Nanobody design against an RNA polymerase sigma factor 70 region 4 type 2 domain-containing protein

The target is a bacterial RNA polymerase sigma factor 70 region 4 type 2 domain-containing protein.

Target sequence: MDETIYRELKGDLIRYATVLVGPSDAEDVLSTVIARMYKSRRTLSDLESPRPYLMKSVFNEAMDRRRQKRMLPLIDQAIEPADARPDVFDAVLGLPIQQRAAIYLSYWVGMTSDEAARHMGCGPATVRRYLHLAKRKLEGVLDA

Starting nanobody, numbered sequentially: EVQLVESGGGLVQAGGSLRLSCVASGITVSNSWLAWYRQPPGNERDWVATIFGGLTLYADSVKGRFTVSRDNAKNTLYLQMNSLEPEDTATYYCWDLFTRIWGQGTLVTVSS

Modelled complex:
């Protein structure tokens, strides 16, 4: 039961995690989320809405990891230089993490600004601002 | 396995139009973050357009002339190119963000 539900959702969850934390850390984020769920004695079959629950959990774990990095010395917070010719994936990873979440939730998942705001723990106007900033940045980087 | 297959390239006169197709297998275009790139002869690959969900973005050099779209039933990405200029001469590639897979490319030549 849980394995079947997870298998159906894993692709979507790993994609979201990859957008939030990059390809190197995405599987670890997802493994941490799953392990935490079982440590709290929840199962996927117990959830009415496992996809929203797990996506929220991925977001929260990604934000926790970002917060820990921001508390490190400034030299550890430096972003690695982008490739000389960044592709769309590199451009997305150059966005602040909240902007990455907003773009994914709104355009990929198809959430309204209200739904994305509830997911992210912010207001819908903040989501719309993140989307505006993300679009400007992506166009600027990709067209450079 | 994921494959992207471009087609629709050819020789066209300046001012003309062409529609490129990218047929996908192994992924669903409605659930993909897709892009068009082009590589002019002797140059590096340049971004042209991207589409994901309801969002489309275009390079300034093609805005108003090119339109990216999808046909979900045919699992196909399109690039409609209008008002073509000789500077649009390139091999055009489609690309998927999550798999990072490129197609083989289709050559567009715009003559003056």
């Amino acid at each position: 039961m849980d394995e079947t539900i997870y298998r159906e959702l894993k692709g979507d969850l790993i994609r979201y995690a990859t957008v939030l934390v990059g390809p190197s850390d995405a599987e670890d984020v997802l493994s941490t989320v799953i392990a935490r769920m079982y440590k709290s004695r929840r199962t996927l079959s117990d959830l009415e809405s496992p996809r929203p629950y797990l996506m929220k959990s991925v977001f929260n774990e990604a934000m926790d990891r970002r917060r820990q990095k921001r508390m490190l010395p400034l030299i550890d917070q430096a972003i690695e230089p982008a490739d000389a010719r960044p592709d769309v994936f590199d451009a997305v990873l150059g966005l602040p993490i909240q902007q990455r979440a907003a773009i994914y939730l709104s355009y990929w998942v198809g959430m309204t600004s209200d739904e994305a705001a509830r997911h992210m723990g912010c207001g819908p106007a903040t989501v719309r601002r993140y989307l505006h900033l993300a679009k400007r940045k992506l166009e600027g980087v990709l067209d450079a | 396995e994921v494959q992207l297959v471009e087609s629709g390239g050819g020789l066209v006169q300046a001012g003309g139009s062409l529609r490129l197709s990218c047929v996908a297998s192994g992924i669903t275009v409605s659930n993909s973050w897709l892009a068009w790139y082009r590589q002019p002869p002797g140059n590096e690959r340049d971004w042209v357009a991207t589409i994901f969900g309801g969002l489309t973005l275009y390079a300034d050099s093609v805005k108003g002339r090119f339109t990216v779209s999808r046909d979900n039933a045919k699992n196909t990405l399109y690039l409609q190119m209008n008002s073509l200029e000789p500077e649009d001469t390139a091999t055009y590639y489609c690309w998927d963000l999550f798999t990072r897979i490129w197609g083989q490319g289709t050559l567009v030549t715009v003559s003056s």

Every structure and binding outcome here is computed, not measured.

Mutant 1. F52I and G53Y change neighbouring residues in the binder's CDR2. Phe52 rests against the target's Ile103 and Trp108, and Gly53 grazes its Tyr107. The mutant is a far poorer predicted binder than the start, which remains the running best. No reliable pose emerges, so lost ring packing and crowding by the tyrosine are both possible causes.

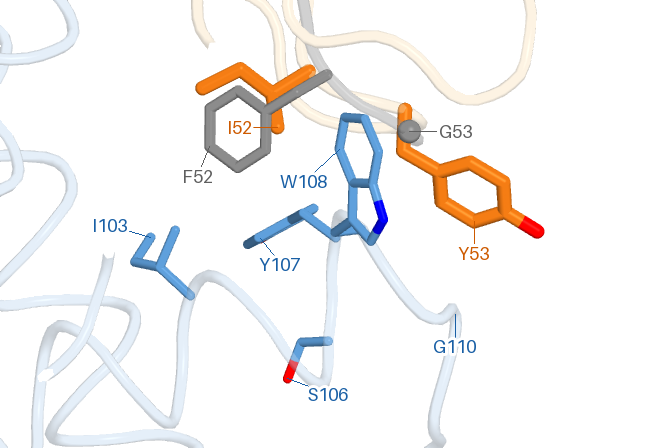
F52I and G53Y, with old side chains in gray, new ones in orange, and target residues including Ile103, Tyr107 and Trp108 in blue. Throughout, dashed lines are the polar contacts of just the one model drawn; only those that persist from model to model count as bonds in the text.

Mutant 2. S32R in CDR1 comes with L97A in CDR3. Ser32 only brushes the target's Trp108, while Leu97 lies against its Val88 and Phe89. The modelled interaction gets stronger, and this becomes the running best. Arg32 packs against Trp108, despite approaching the like charge of the target's Arg15, and Ala97 just reaches Phe89. The binder's Phe52 shifts from Trp108 to the target's Val88 and Val92. Arginine on an aromatic ring and extra room at 97 could each contribute.

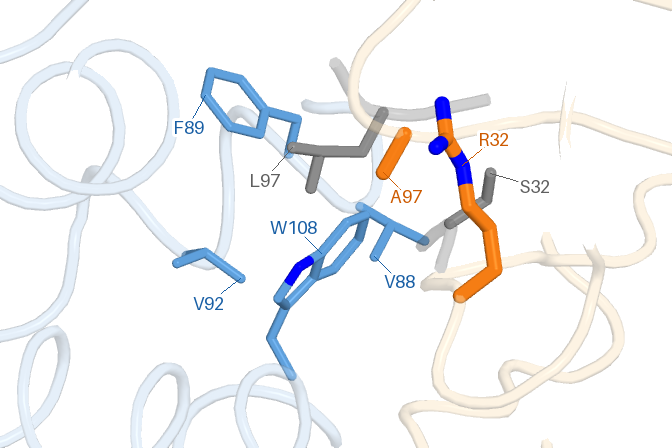
S32R and L97A near the target's Val88, Phe89, Val92 and Trp108.

Mutant 3. N31D alters CDR1 and L57I alters CDR2. Asn31 lightly touches the target's Tyr107 and Trp108, and Leu57 spans its Lys135, Leu138 and Glu139. The pair comes out far behind in the prediction. Asp31 grazes only Trp108, Ile57 loses Leu138, and the backbone hydrogen bond from the binder's Gly53 to Tyr107 disappears. That bond or the added charge may matter, but the two changes cannot be separated.

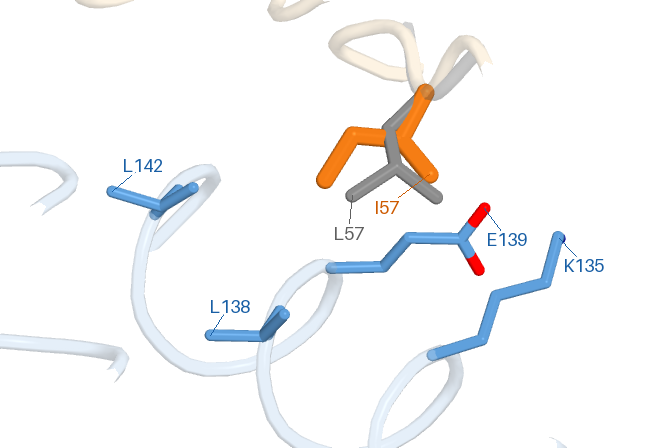
L57I beside the target's Lys135, Leu138, Glu139 and Leu142.

Mutant 4. W95L and F98V shrink two CDR3 aromatics. Trp95 covers the target's Asp87, Val88 and Phe89, and Phe98 meets its Arg15, Val19, Phe89 and Trp108. Together they are expected to hurt. Leu95 hardly reaches Asp87, Val98 makes no lasting contact, and the binder's Arg32 leaves Trp108. Valine is probably too short to bridge the patch that Phe98 covers, though both changes remove packing.

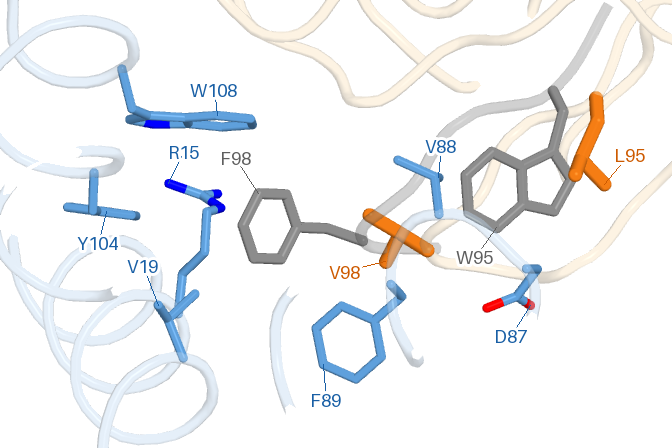
W95L and F98V with the target's Arg15, Val19, Asp87, Val88, Phe89 and Trp108.

Mutant 5. F52V alone replaces the CDR2 ring that sits on the target's Val88, Val92 and Ile103. The modelled interaction gets much weaker. Val52 packs against the target's Tyr107 instead, and the binder's framework Tyr37 loses both its packing and its backbone hydrogen bond at Val88. A short, branched side chain seems unable to reach into this hydrophobic surface, and neighbouring contacts suffer with it.

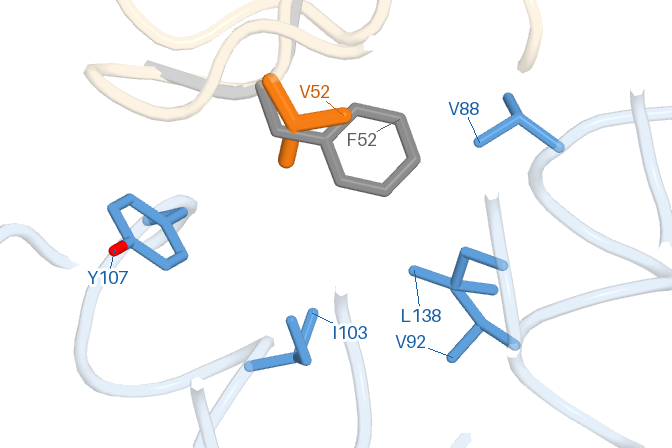
F52V among the target's Val88, Val92, Ile103, Tyr107 and Leu138.

Mutant 6. N31R is paired with F52V. Asn31 skims the target's Tyr107 and Trp108, while Phe52 contacts its Val88, Val92 and Ile103. This is a poorer predicted binder than the running best. Arg31 grazes the target's Trp108 and Val109, Val52 makes only faint contacts, and the binder's Tyr37 again lets go of Val88. The drop is smaller than with F52V alone, so Arg31 may compensate, although its light contacts do not explain how.

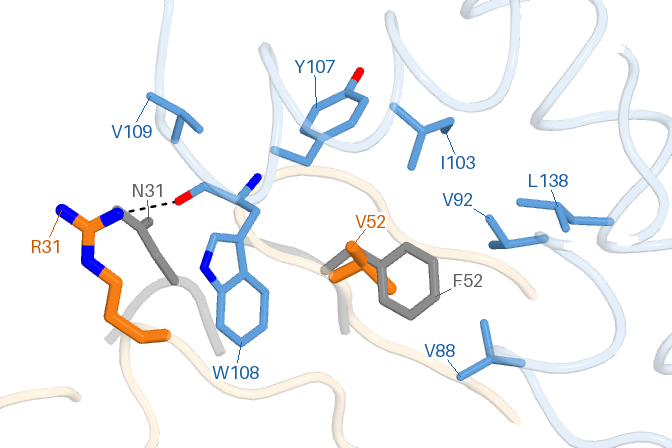
N31R and F52V with the target's Val88, Val92, Ile103, Tyr107, Trp108 and Val109.

Mutant 7. G53D in CDR2 accompanies R100K in CDR3. Gly53 forms a backbone-to-backbone hydrogen bond with the target's Tyr107. Arg100 makes salt bridges to the target's Asp87 and Asp90 and leans on its Phe89. The prediction puts the mutant well behind. Asp53 loses the hydrogen bond, and Lys100 keeps only the Asp87 bridge. Glycine likely allows a close backbone approach, and arginine's broad guanidinium can serve two carboxylates more readily than lysine's amine. Either loss could be responsible.

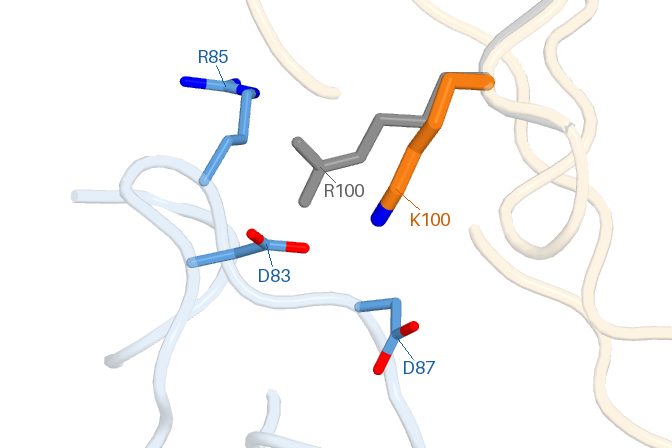
R100K near the target's Asp83, Arg85 and Asp87, with the old binder laid onto the new pose.

Mutant 8. A59V changes CDR2 and F98L changes CDR3. Ala59 just touches the target's Asp143, and Phe98 contacts its Arg15, Val19, Phe89 and Trp108. The combination is expected to hurt badly. Val59 now presses against Asp143, but Leu98 retains only Arg15, and the binder's Arg32 comes off Trp108. A nonpolar contact with a carboxylate probably offers little in exchange for the lost aromatic packing.

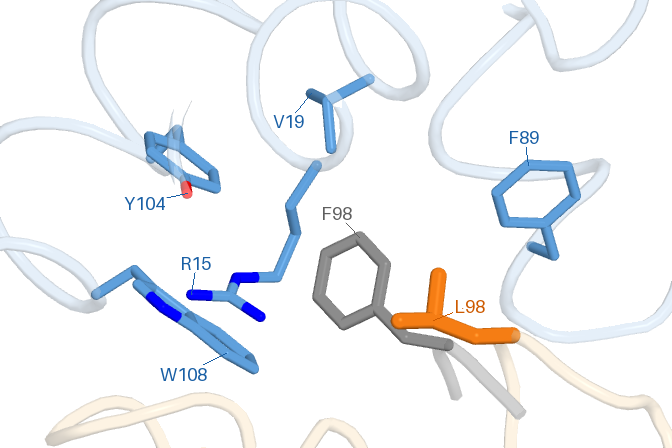
F98L facing the target's Arg15, Val19, Phe89, Tyr104 and Trp108.

Mutant 9. F98K by itself puts a positive charge where the binder's ring meets the target's Arg15, Val19, Phe89 and Trp108. The result is a poorer predicted binder. Lys98 finds no stable partner, the binder's Arg32 loses Trp108, and its Trp33 loses the target's Ile103. Lysine appears ill suited to a mostly nonpolar patch bordered by an arginine, and Phe98 may also help position CDR1.

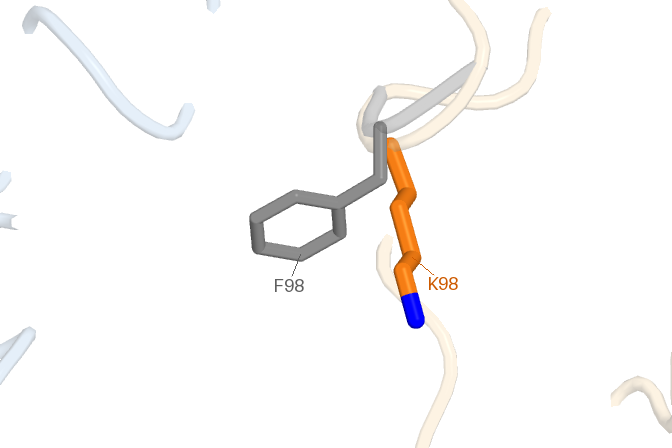
F98K, with the old binder laid onto the new pose and no target residue near enough to draw.

Mutant 10. G53D and L55Q both make CDR2 more polar. Gly53 hydrogen bonds to the backbone of the target's Tyr107, and Leu55 lies between that residue and the target's Lys135. The modelled interaction weakens sharply. There is no trustworthy pose to inspect. All three mutants replacing Gly53 have fared badly, which suggests little room there, but each carries a second change.

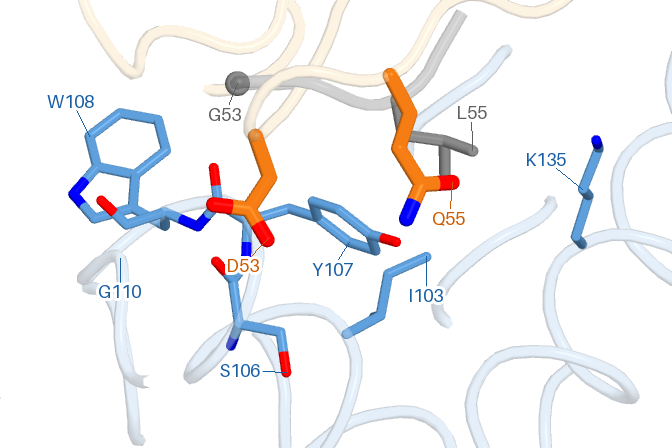
G53D and L55Q laid onto the earlier design's pose, near the target's Ile103, Tyr107, Trp108 and Lys135.

Mutant 11. A97V and R100E both fall in CDR3. Ala97 grazes the target's Phe89, while Arg100 packs there and pairs with its Asp87 and Asp90. This mutant comes out a long way behind in the prediction. The model cannot place it with confidence. Repulsion between glutamate and the two aspartates is a plausible cause, with valine's share unknown.

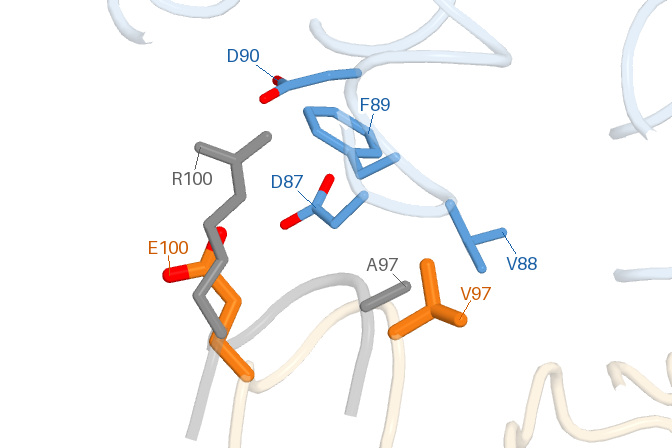
A97V and R100E by the target's Asp87, Val88, Phe89 and Asp90.

Mutant 12. L55I in CDR2 is combined with F98L in CDR3. Leu55 contacts the target's Tyr107 and Lys135, and Phe98 its Arg15, Val19, Phe89 and Trp108. Predicted binding is much poorer. Ile55 keeps both partners, whereas Leu98 loses Val19 and Phe89, and the binder's Arg32 again leaves Trp108. The contacts point toward position 98, in line with the other replacements there, without clearing Ile55.

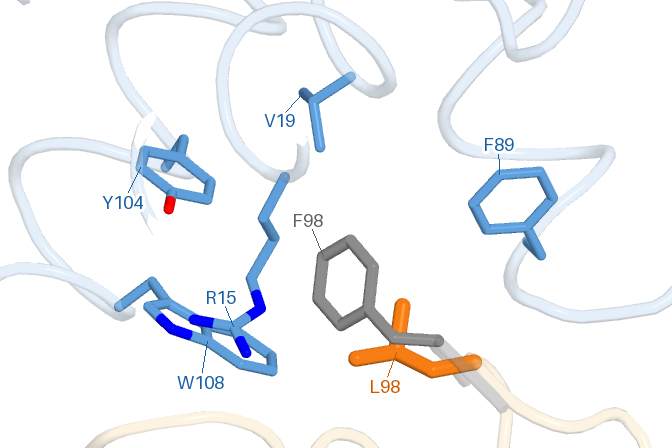
F98L with the target's Arg15, Val19, Phe89, Tyr104 and Trp108.

Mutant 13. W95M replaces the CDR3 indole that lies over the target's Asp87, Val88 and Phe89. It comes out ahead in the prediction and is carried forward as the running best. Met95 packs only against Asp87, but the binder's Ala97 gains Val88 and its Phe52 gains the target's Leu138. A slimmer, flexible side chain may let the neighbouring residues settle closer.

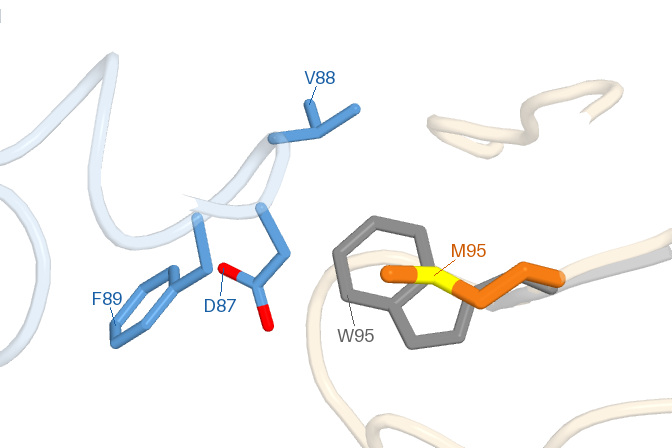
W95M next to the target's Asp87, Val88 and Phe89.

Mutant 14. A97Y enlarges the CDR3 residue that now sits against the target's Val88. The change is expected to hurt considerably. Tyr97 touches the target's Asp87 as well as Val88, but the binder's Trp33 loses its packing with the target's Ile103 and Tyr104 and its hydrogen bond to the Tyr107 backbone. The added bulk probably shifts the binder, gaining a local contact at the expense of more valuable ones.

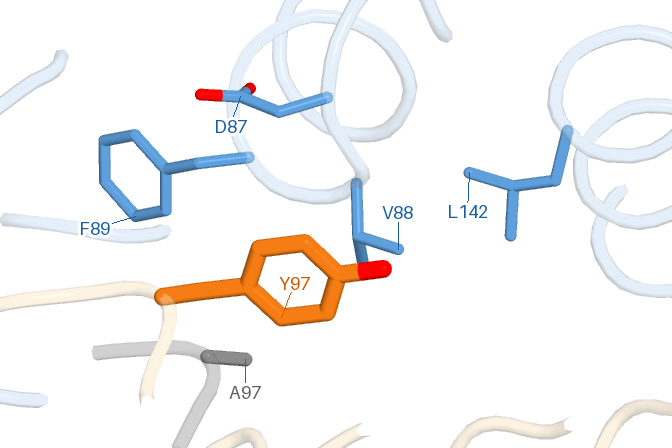
A97Y near the target's Asp87, Val88, Phe89 and Leu142.

Mutant 15. L57V shortens the CDR2 side chain lying along the target's Lys135, Leu138 and Glu139. The modelled interaction is about unchanged, and the running best keeps Leu57. Val57 retains only Glu139, while the backbone of the binder's Thr56 gains a hydrogen bond to Lys135. That bond may offset the lost packing. This tolerance also cautions against blaming mutant 3 on the lost Leu138 contact alone.

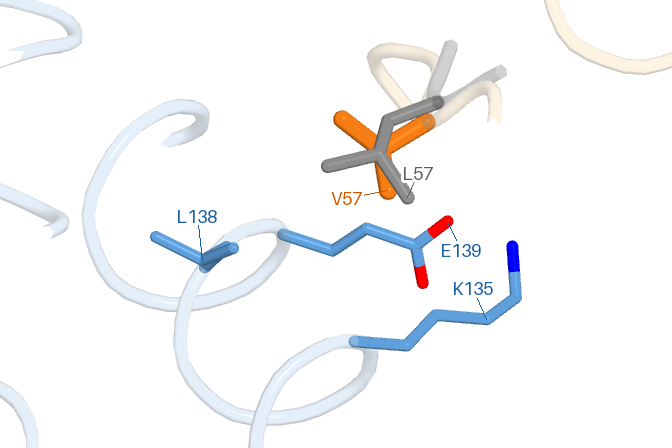
L57V alongside the target's Lys135, Leu138 and Glu139.

Mutant 16. L57N in CDR2 comes with M95K in CDR3. Leu57 contacts the target's Lys135, Leu138 and Glu139, and Met95 its Asp87. The mutant is a much poorer predicted binder. No dependable pose forms, even though lysine could in principle pair with Asp87. The cost of burying polar groups at one or both of these nonpolar positions may be the reason.

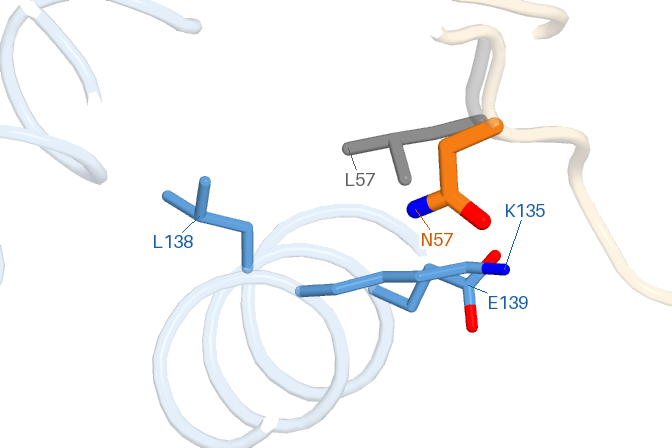
L57N laid onto the earlier design's pose, by the target's Lys135, Leu138 and Glu139.

Mutant 17. V29I alters CDR1 and F52M alters CDR2. Val29 has no persistent target contact, and Phe52 touches the target's Val88, Val92, Ile103 and Leu138. The pair is expected to help and becomes the running best. Ile29 also stays off the target, and Met52 packs only against Leu138, so the contacts do not explain the gain. Methionine may fit with less strain, or Ile29 may steady its loop.

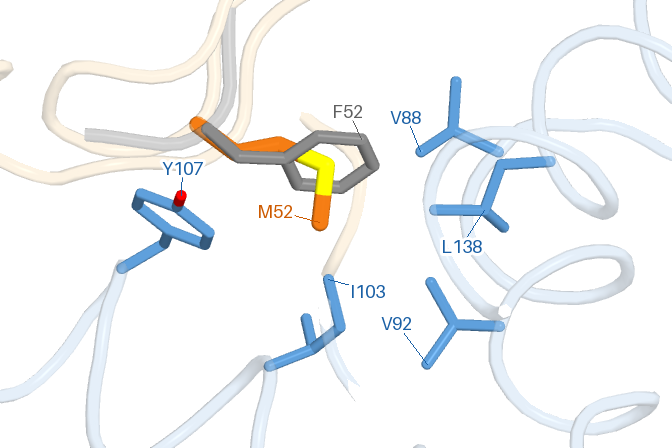
F52M among the target's Val88, Val92, Ile103, Tyr107 and Leu138.

Mutant 17 is the best design overall. It carries V29I, S32R, F52M, W95M and L97A, has a confidently modelled interface, and is a far better predicted binder than the start.

Final sequence: EVQLVESGGGLVQAGGSLRLSCVASGITISNRWLAWYRQPPGNERDWVATIMGGLTLYADSVKGRFTVSRDNAKNTLYLQMNSLEPEDTATYYCMDAFTRIWGQGTLVTVSS

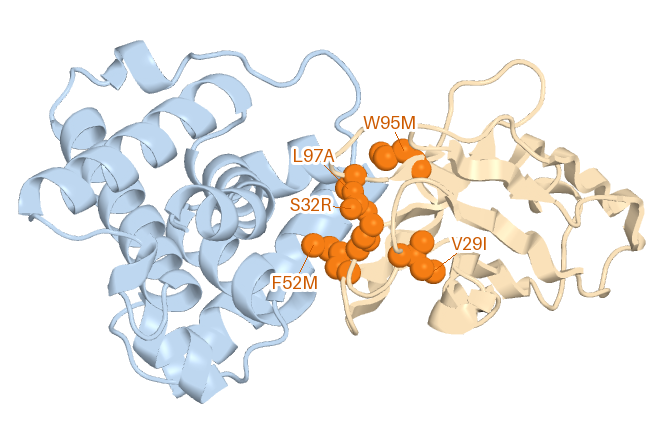
The final complex, with the target pale blue, the binder pale orange and side chains that differ from the start as orange spheres.

The predictions favor a binder that covers the target's hydrophobic helical surface with two aromatics. The binder's Phe98 spans the target's Arg15, Val19, Phe89, Tyr104 and Trp108, and every mutant replacing it falls behind. The binder's Trp33, never changed, meets the target's Val92, Ile103, Tyr104 and Trp108, with Arg32 beside it also resting on Trp108.

Elsewhere, fit appears to count for more than size. The predictions favor methionine at binder position 95, alanine at 97, and a long nonpolar side chain at 52, either methionine or phenylalanine. They also favor keeping Gly53 and Leu55 against the target's Tyr107, with leucine or valine at 57 along the helix bearing its Glu139. Several of these preferences rest on paired changes.

At the polar edge, the favored design keeps Arg100 between the target's Asp87 and Asp90. The binder's framework adds untested salt bridges, from Glu44 and Asp46 to the target's Arg85 and from Lys63 to its Glu139. The clearest things to avoid in the predictions are valine at binder position 52, tyrosine at 97 and loss of the ring at 98. Paired changes also argue against a side chain at 53, polar residues at 55, 57 or 95, and a negative charge at 100.